# Reading the interface between a minibinder and a MOSC domain

The target was a bacterial MOSC domain-containing protein, and the sequence used may represent just one domain of it.

Target sequence: MQEQERAEITIEKGITGDLRGSQAGRQITILCESSWQNTCDEVNTELPWTTRRVNLLVDGVEFGEGDVGKTIRIGEVRLEITQETYPCSLMDKQHQGLRDALTPKWRGGVCCNVLSAGSIQVGDRVEID

Its site combined exposed strand edges, a nonpolar patch and several helices and loops rich in arginine. The starting design, a 91-residue minibinder, laid a strand along those edges and set its helices against the neighbouring surface.

Starting sequence: MPRRGRRIRIAEPLSRREYRDIVRHLQEEAAEYLRAGDEEAARRFLRREIFEEYYPVRVGLVENLDEVERLSYEEAVDKIIRRAREALREE

Predicted structure:
């Protein structure tokens, strides 16, 4: 899984080309940079954040159960936080102990629904209502 | 001034190959339970894992994407078990 510079987001299918994006409640997945860094520190490894298999990485914020229902804004795109993303056993194939290190404090990231469509690009600001 | 905090980076979507790799992982883990003679444990493992990853698992199992919505939860478990047993016969 590689990084890209831009994405188109639709209400119906999340990120264009993402086969996961038509799932209600799980259209867009977001990982927090601090959560990823803390996870890697705990298991003493350095792995690219794309190892988590989420759509977006955001710095300077952490999400938890109290954020369910809040709106994330990226330009014209609006996303509603719905639930955490649970790590599966595939994470341990990447590095032993990775699944357990991702489990506490919603470190694995959050799922979102798309409320409004638009384009996004690397470096866009995130606002949270 | 450098801007810090609350900016995005973006990943490319998973490829069809990557969805098939998810299924291959589940097959290999299920095969360990089957090798130990415990199919019920293999099925419990698969049900737990698929609960979190059901849509990606279906994408990795089907030949045509049109089939994804027709593949039931228990059919997905059964397919993975069958593939794991076939893999064990080839050892």
């Amino acid at each position: 899984m590689q990084e890209q510079e831009r994405a188109e987001i639709t209400i119906e299918k999340g990120i264009t080309g993402d086969l996961r994006g038509s799932q209600a409640g799980r259209q867009i997945t977001i990982l927090c940079e601090s959560s990823w860094q803390n996870t890697c520190d705990e298991v003493n490894t350095e792995l690219p954040w794309t190892t988590r298999r989420v759509n977006l990485l955001v710095d300077g914020v952490e999400f938890g159960e109290g954020d369910v229902g809040k709106t994330i804004r990226i330009g014209e795109v609006r996303l509603e936080i719905t639930q955490e993303t649970y790590p599966c056993s595939l994470m341990d194939k990447q590095h032993q102990g990775l699944r357990d290190a991702l489990t506490p404090k919603w470190r694995g990231g959050v799922c979102c629904n798309v409320l409004s469509a638009g384009s996004i690009q690397v470096g866009d600001r995130v606002e949270i209502d | 001034m450098p801007r810090r905090g609350r900016r995005i980076r973006i990943a490319e979507p998973l490829s069809r190959r990557e969805y098939r790799d998810i299924v291959r992982h589940l097959q290999e883990e299920a095969a360990e339970y089957l090798r130990a003679g415990d199919e019920e444990a293999a099925r419990r493992f698969l049900r737990r894992e698929i609960f979190e990853e059901y849509y990606p698992v279906r994408v990795g199992l089907v030949e045509n994407l049109d089939e994804v919505e027709r593949l039931s939860y228990e059919e997905a478990v059964d397919k993975i078990i069958r593939r794991a047993r076939e893999a064990l016969r080839e050892e």

All structures and changes in binding described here were predicted, and none was measured. Each candidate was compared with the parent, meaning the best design up to that point. Residues belong to the binder unless marked as the target's.

## 1. I8A and L14K

In the binder's strand, I8 rested against target I74, I120, Q121 and D124, while the loop residue L14 touched target M1, R20 and R53. With both mutated, the candidate was less likely to bind, by the model, and was dropped. A8 kept its backbone hydrogen bonds but lost the packing, and K14 brought a positive charge near target R20. Either could have been costly.

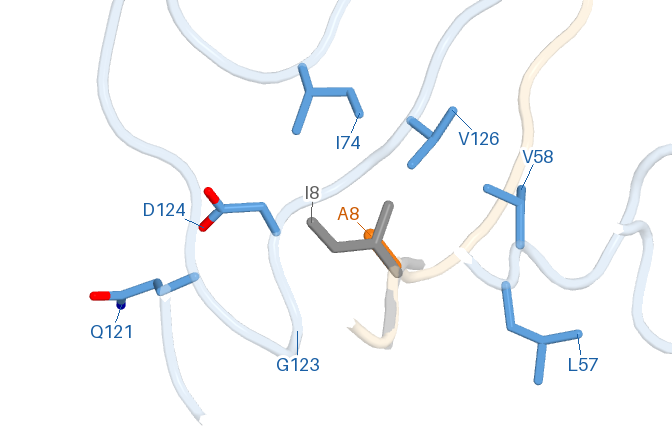
I8A near target I74, Q121 and D124, with the old side chain gray, the new one orange and target residues blue. Dashes in these pictures mark polar contacts in a single prediction; the description keeps to bonds found in a majority of the models.

## 2. E12R and L14Y

E12, in the loop after the strand, contacted target Q2 and Q4, and L14 lay against target M1, R20 and R53. The model rated this candidate about as likely to bind as the parent, which stayed. R12 retained only the backbone bond to target Q2, and Y14 left target R20. New contacts elsewhere, including Y55 with target S22, may have compensated.

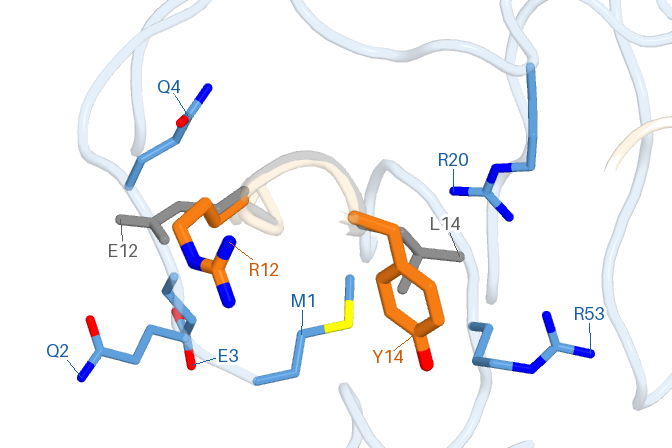
E12R and L14Y beside target M1, Q2, Q4, R20 and R53.

## 3. R7I and L14I

R7 bonded to target D59 and G123 and sat near the like-charged target R125; L14 was mutated alongside it. Binding became less likely in the model, so neither mutation was kept. I7 took up contacts previously made by I8, including target I74 and I120, which suggests that the strand slipped out of register. I14 reached only target R20.

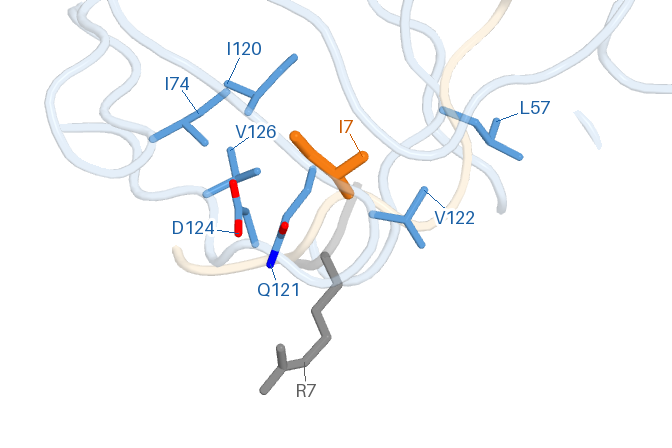
R7I with target I74, I120 and D124.

## 4. E12K and Y19D

Here the mutations replaced E12, beside target Q2 and Q4, and Y19, which leaned from the first helix onto target L19 and R20. The result was a candidate less likely to bind, by the model, and the parent stood. K12 added a hydrogen bond to target Q2, but D19 made no lasting contact. Losing the aromatic ring was a plausible cause.

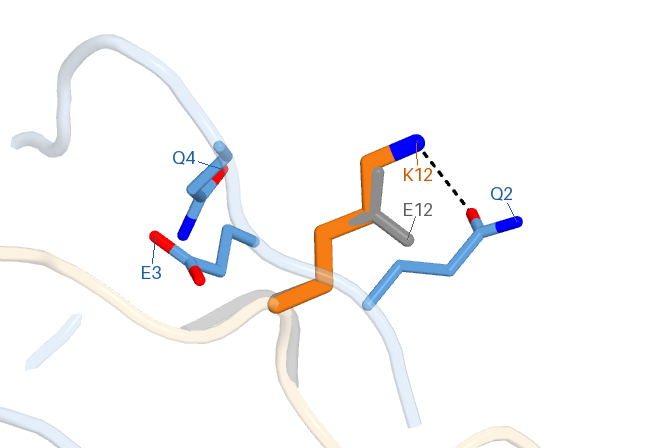
E12K next to target Q2, E3 and Q4.

## 5. Y54D and Y55F

Both positions lay in the third helix, where Y54 had no steady partner and Y55 touched target R20 and Q23. By the model, this candidate was more likely to bind, and it became the parent. F55 extended its packing to target L19, and E53 gained a salt bridge to target R26. A ring without the hydroxyl may suit that leucine better, although D54, still out of contact, could have contributed indirectly.

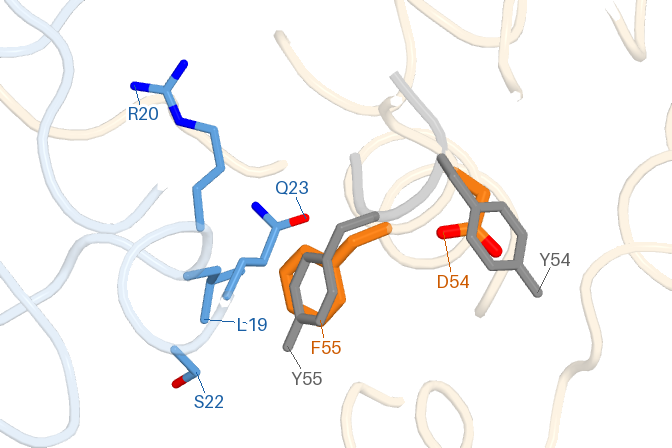
Y55F and Y54D, shown with target L19, R20, S22 and Q23.

## 6. E49Y and F55L

From the second helix, E49 hydrogen-bonded to target S89 and formed a salt bridge with target R99. F55 covered target L19, R20 and Q23. The model judged the double mutant far less likely to bind, and it was discarded. Y49 merely packed against target C88, and L55 only grazed target Q23. Giving up a charged anchor and a broad ring together probably explained the drop.

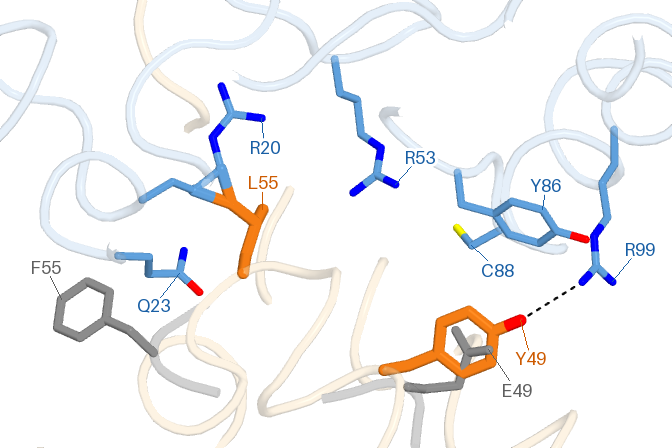
E49Y and F55L, with the old binder overlaid on the new pose, near target Q23, C88 and R99.

## 7. R6M and F55H

R6, early in the strand, paired through its backbone with target D59 and V126, and F55 lay on target L19, R20 and Q23. This pair left the design less likely to bind, by the model, and was not retained. M6 lost the bonds to target D59. H55 hydrogen-bonded to target Q23 but let go of target L19, perhaps because the polar ring suited it poorly.

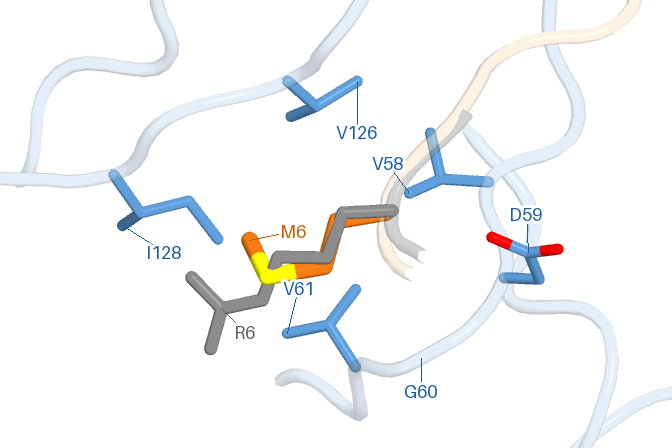
R6M among target D59, G60 and V126.

## 8. I10M and A11F

I10 nestled among target Q4, R6, L56, I120, Q121 and V122, while A11 fitted against target M1, W49 and N55. Both also made backbone hydrogen bonds. The candidate was far less likely to bind, by the model, and was set aside. It could not be placed reliably on the target, so its contacts offered no explanation. One possibility is that phenylalanine overfilled the alanine's space.

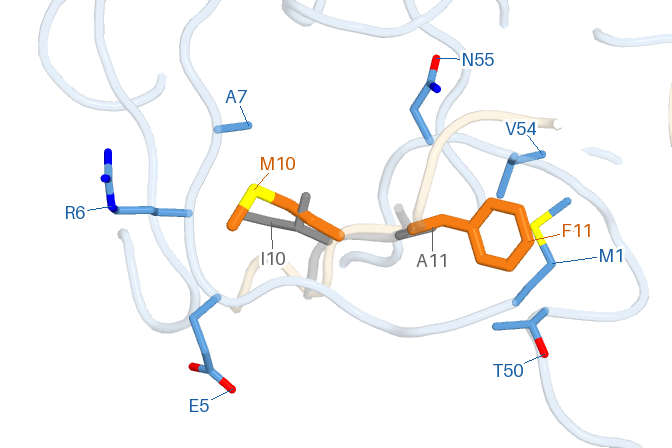
I10M and A11F with target M1, R6, V54 and N55.

## 9. R6F and R16P

Besides its backbone pairing, R6 packed against target G60 and V126; R16, in the first helix, only brushed target L19. The modelled likelihood of binding fell, leaving the parent in place. F6 lay across target D59, G60, V61 and V126 but lost its backbone hydrogen bonds, and P16 had no stable contact. Extra packing apparently did not replace strand pairing, though proline may also have disturbed the helix.

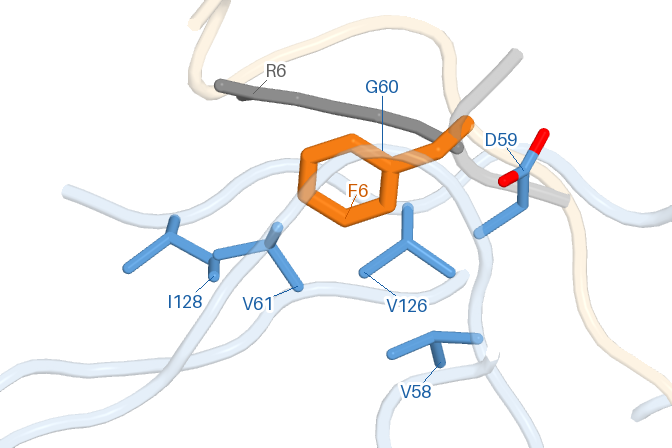
R6F beside target D59, G60, V61 and V126.

## 10. R16N and E49A

These mutations replaced R16, at the fringe of target L19, and E49, the partner of target S89 and R99. According to the model, binding was less likely, and the candidate went no further. N16 made no steady contact, A49 scarcely reached target C88 and S89, and H25 lost its hold on target S89. The missing carboxylate was the likelier cause.

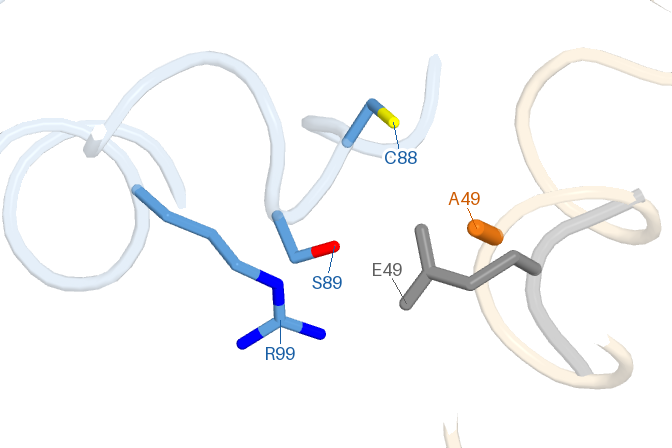
E49A facing target C88, S89 and R99.

## 11. Y19A and F55Y

Y19 and F55 both packed on target L19 and R20, with F55 also reaching target Q23. Changing them gave a design less likely to bind, by the model, so the parent remained. A19 fell out of contact, Y55 held only target L19, and the bridge from E53 to target R26 disappeared. This surface seemed to need broad coverage, though the mutations' effects could not be separated.

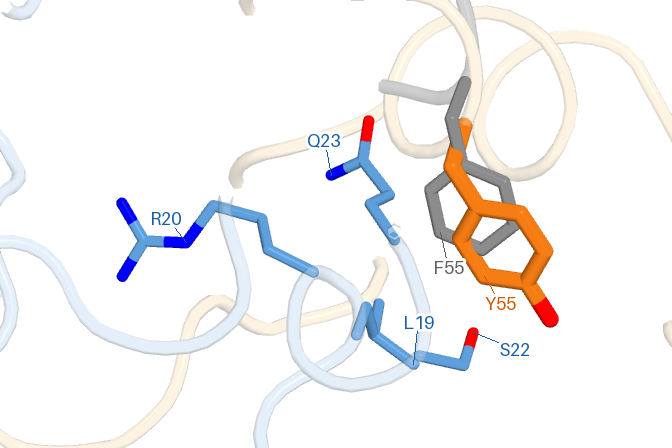
Y55 in place of F55 (F55Y), with target L19, R20, S22 and Q23.

## 12. D21E and E49D

One mutation lengthened D21, which had no regular contact from the first helix. The other shortened E49, which engaged target S89 and R99. The model found this candidate more likely to bind, and it took over as parent. E21 formed a salt bridge with target R53, while D49 preserved the glutamate's bonds and added packing on target C88. Each acid may have had a better reach, but neither was tested alone.

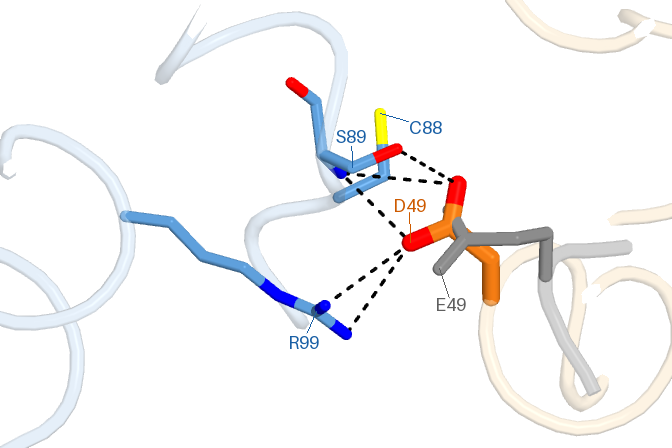
E49D alongside target C88, S89 and R99.

## 13. R4G and L14Y

The loop residue R4 hardly touched target D59, whereas L14 packed against target M1, R20 and R53. This candidate came out less likely to bind in the model and was rejected. G4 remained peripheral, and Y14 kept the leucine's partners while adding a hydrogen bond to target R53's backbone. Those contacts did not explain the decline, although farther away E52 lost its bridge to target R26.

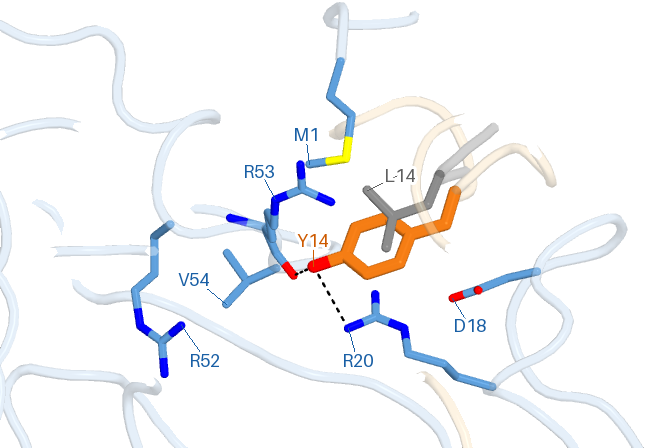
L14Y with target M1, R20 and R53.

## 14. L14Y and E18L

L14 shared target M1 and R53 with E18, a first-helix residue that hydrogen-bonded to both. By the model, the candidate was far less likely to bind, and the parent was kept. Y14 gained bonds to target D18 and R53 but left target R20, while L18 retained only packing on target M1. Losing the polar links at position 18 may have loosened the target's N-terminus, which A11 also stopped touching.

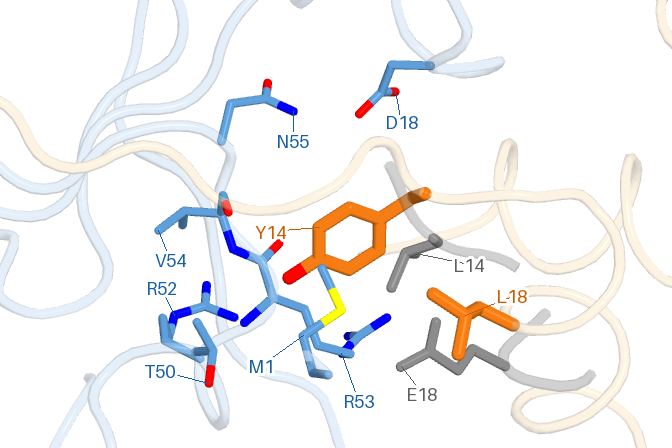
L14Y and E18L near target M1, D18 and R53.

## 15. L14Y and F55Y

Tyrosine replaced both L14, beside target M1, R20 and R53, and F55, on target L19, R20 and Q23. Binding was far less likely, by the model, and neither change survived. Y55 kept the same partners, but Y14 lost target R20, and both A11 and E18 stopped packing on target M1. The added hydroxyl and bulk may have shifted the fit, though these contacts only partly explained so large a fall.

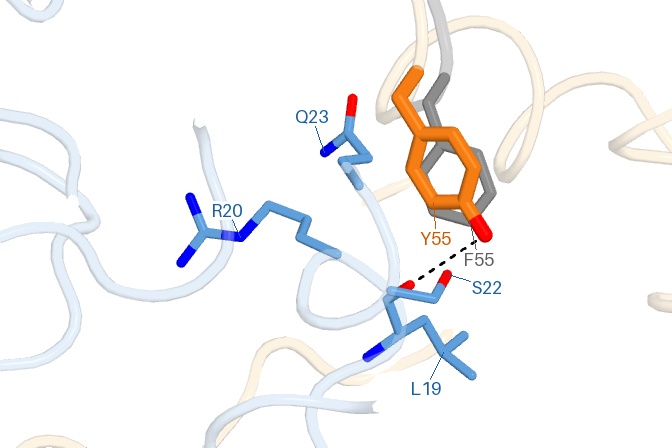
F55Y against target L19, R20 and Q23.

## 16. E12D and E21R

E12 lay along target Q2 and Q4, and E21 formed the salt bridge to target R53. The model made this candidate less likely to bind, so the parent held. D12 added contacts with target M1 and Q2, whereas R21 gave up the bridge and hydrogen-bonded to target Q94. Reversing the charge beside an arginine was the more plausible cause.

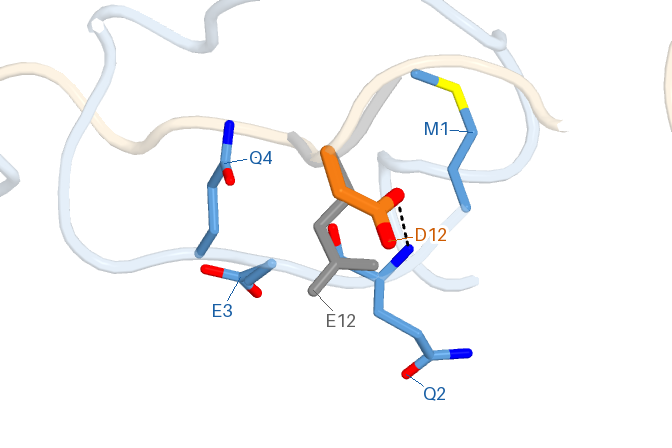
E12D beside target M1, Q2 and Q4.

## 17. R6K and V59A

In this parent, R6 packed on target G60 and V126 and paired with the latter's backbone, while V59, in the third helix, just skimmed target L19. The candidate proved far less likely to bind, by the model, and was dropped. A59 stayed marginal, but K6 abandoned target V126 for D59. Keeping the positive charge was apparently not enough to hold the strand's position.

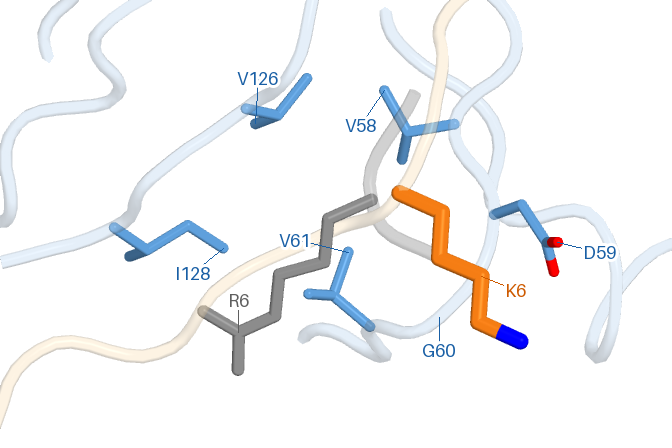
R6K with target D59, G60 and V126.

## What the predictions favored

The best design was candidate 12, which carried D21E, E49D, Y54D and Y55F. By the model, it was far more likely to bind than the starting design, and its interface was predicted with confidence.

Final sequence: MPRRGRRIRIAEPLSRREYREIVRHLQEEAAEYLRAGDEEAARRFLRRDIFEEDFPVRVGLVENLDEVERLSYEEAVDKIIRRAREALREE

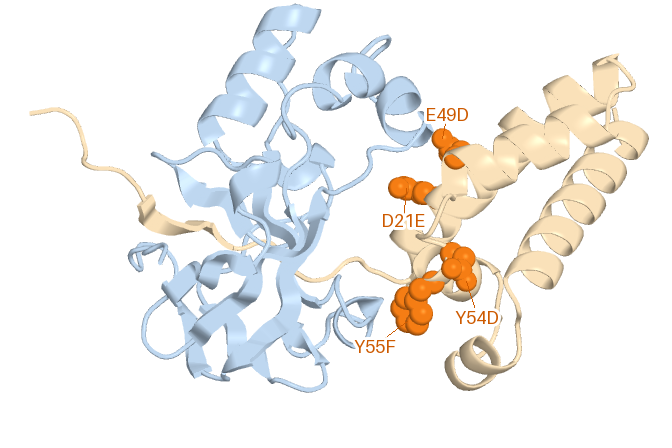
The whole final complex, with the target pale blue, the binder pale orange and side chains that differ from the start as orange spheres.

Because mutations came in pairs, preferences at single positions remained inferences. The predictions favored a strand held in register from R6 to A11, with arginines at 6 and 7, isoleucines at 8 and 10 against the nonpolar patch around target I120, and a small residue at 11. Around target L19 and R20, they favored the rings of Y19 and F55, with leucine nearby at 14.

Acids suited the surrounding basic residues: E21 for target R53, D49 for target S89 and R99, and the unvaried E28 and E52 for target K93 and R26. E18 supplied polar links to target M1 and R53.

The changes to avoid, on these predictions, were those that disturbed strand pairing, removed or reversed an interface acid, stripped the ring from position 19, or put a smaller or more polar side chain in place of F55.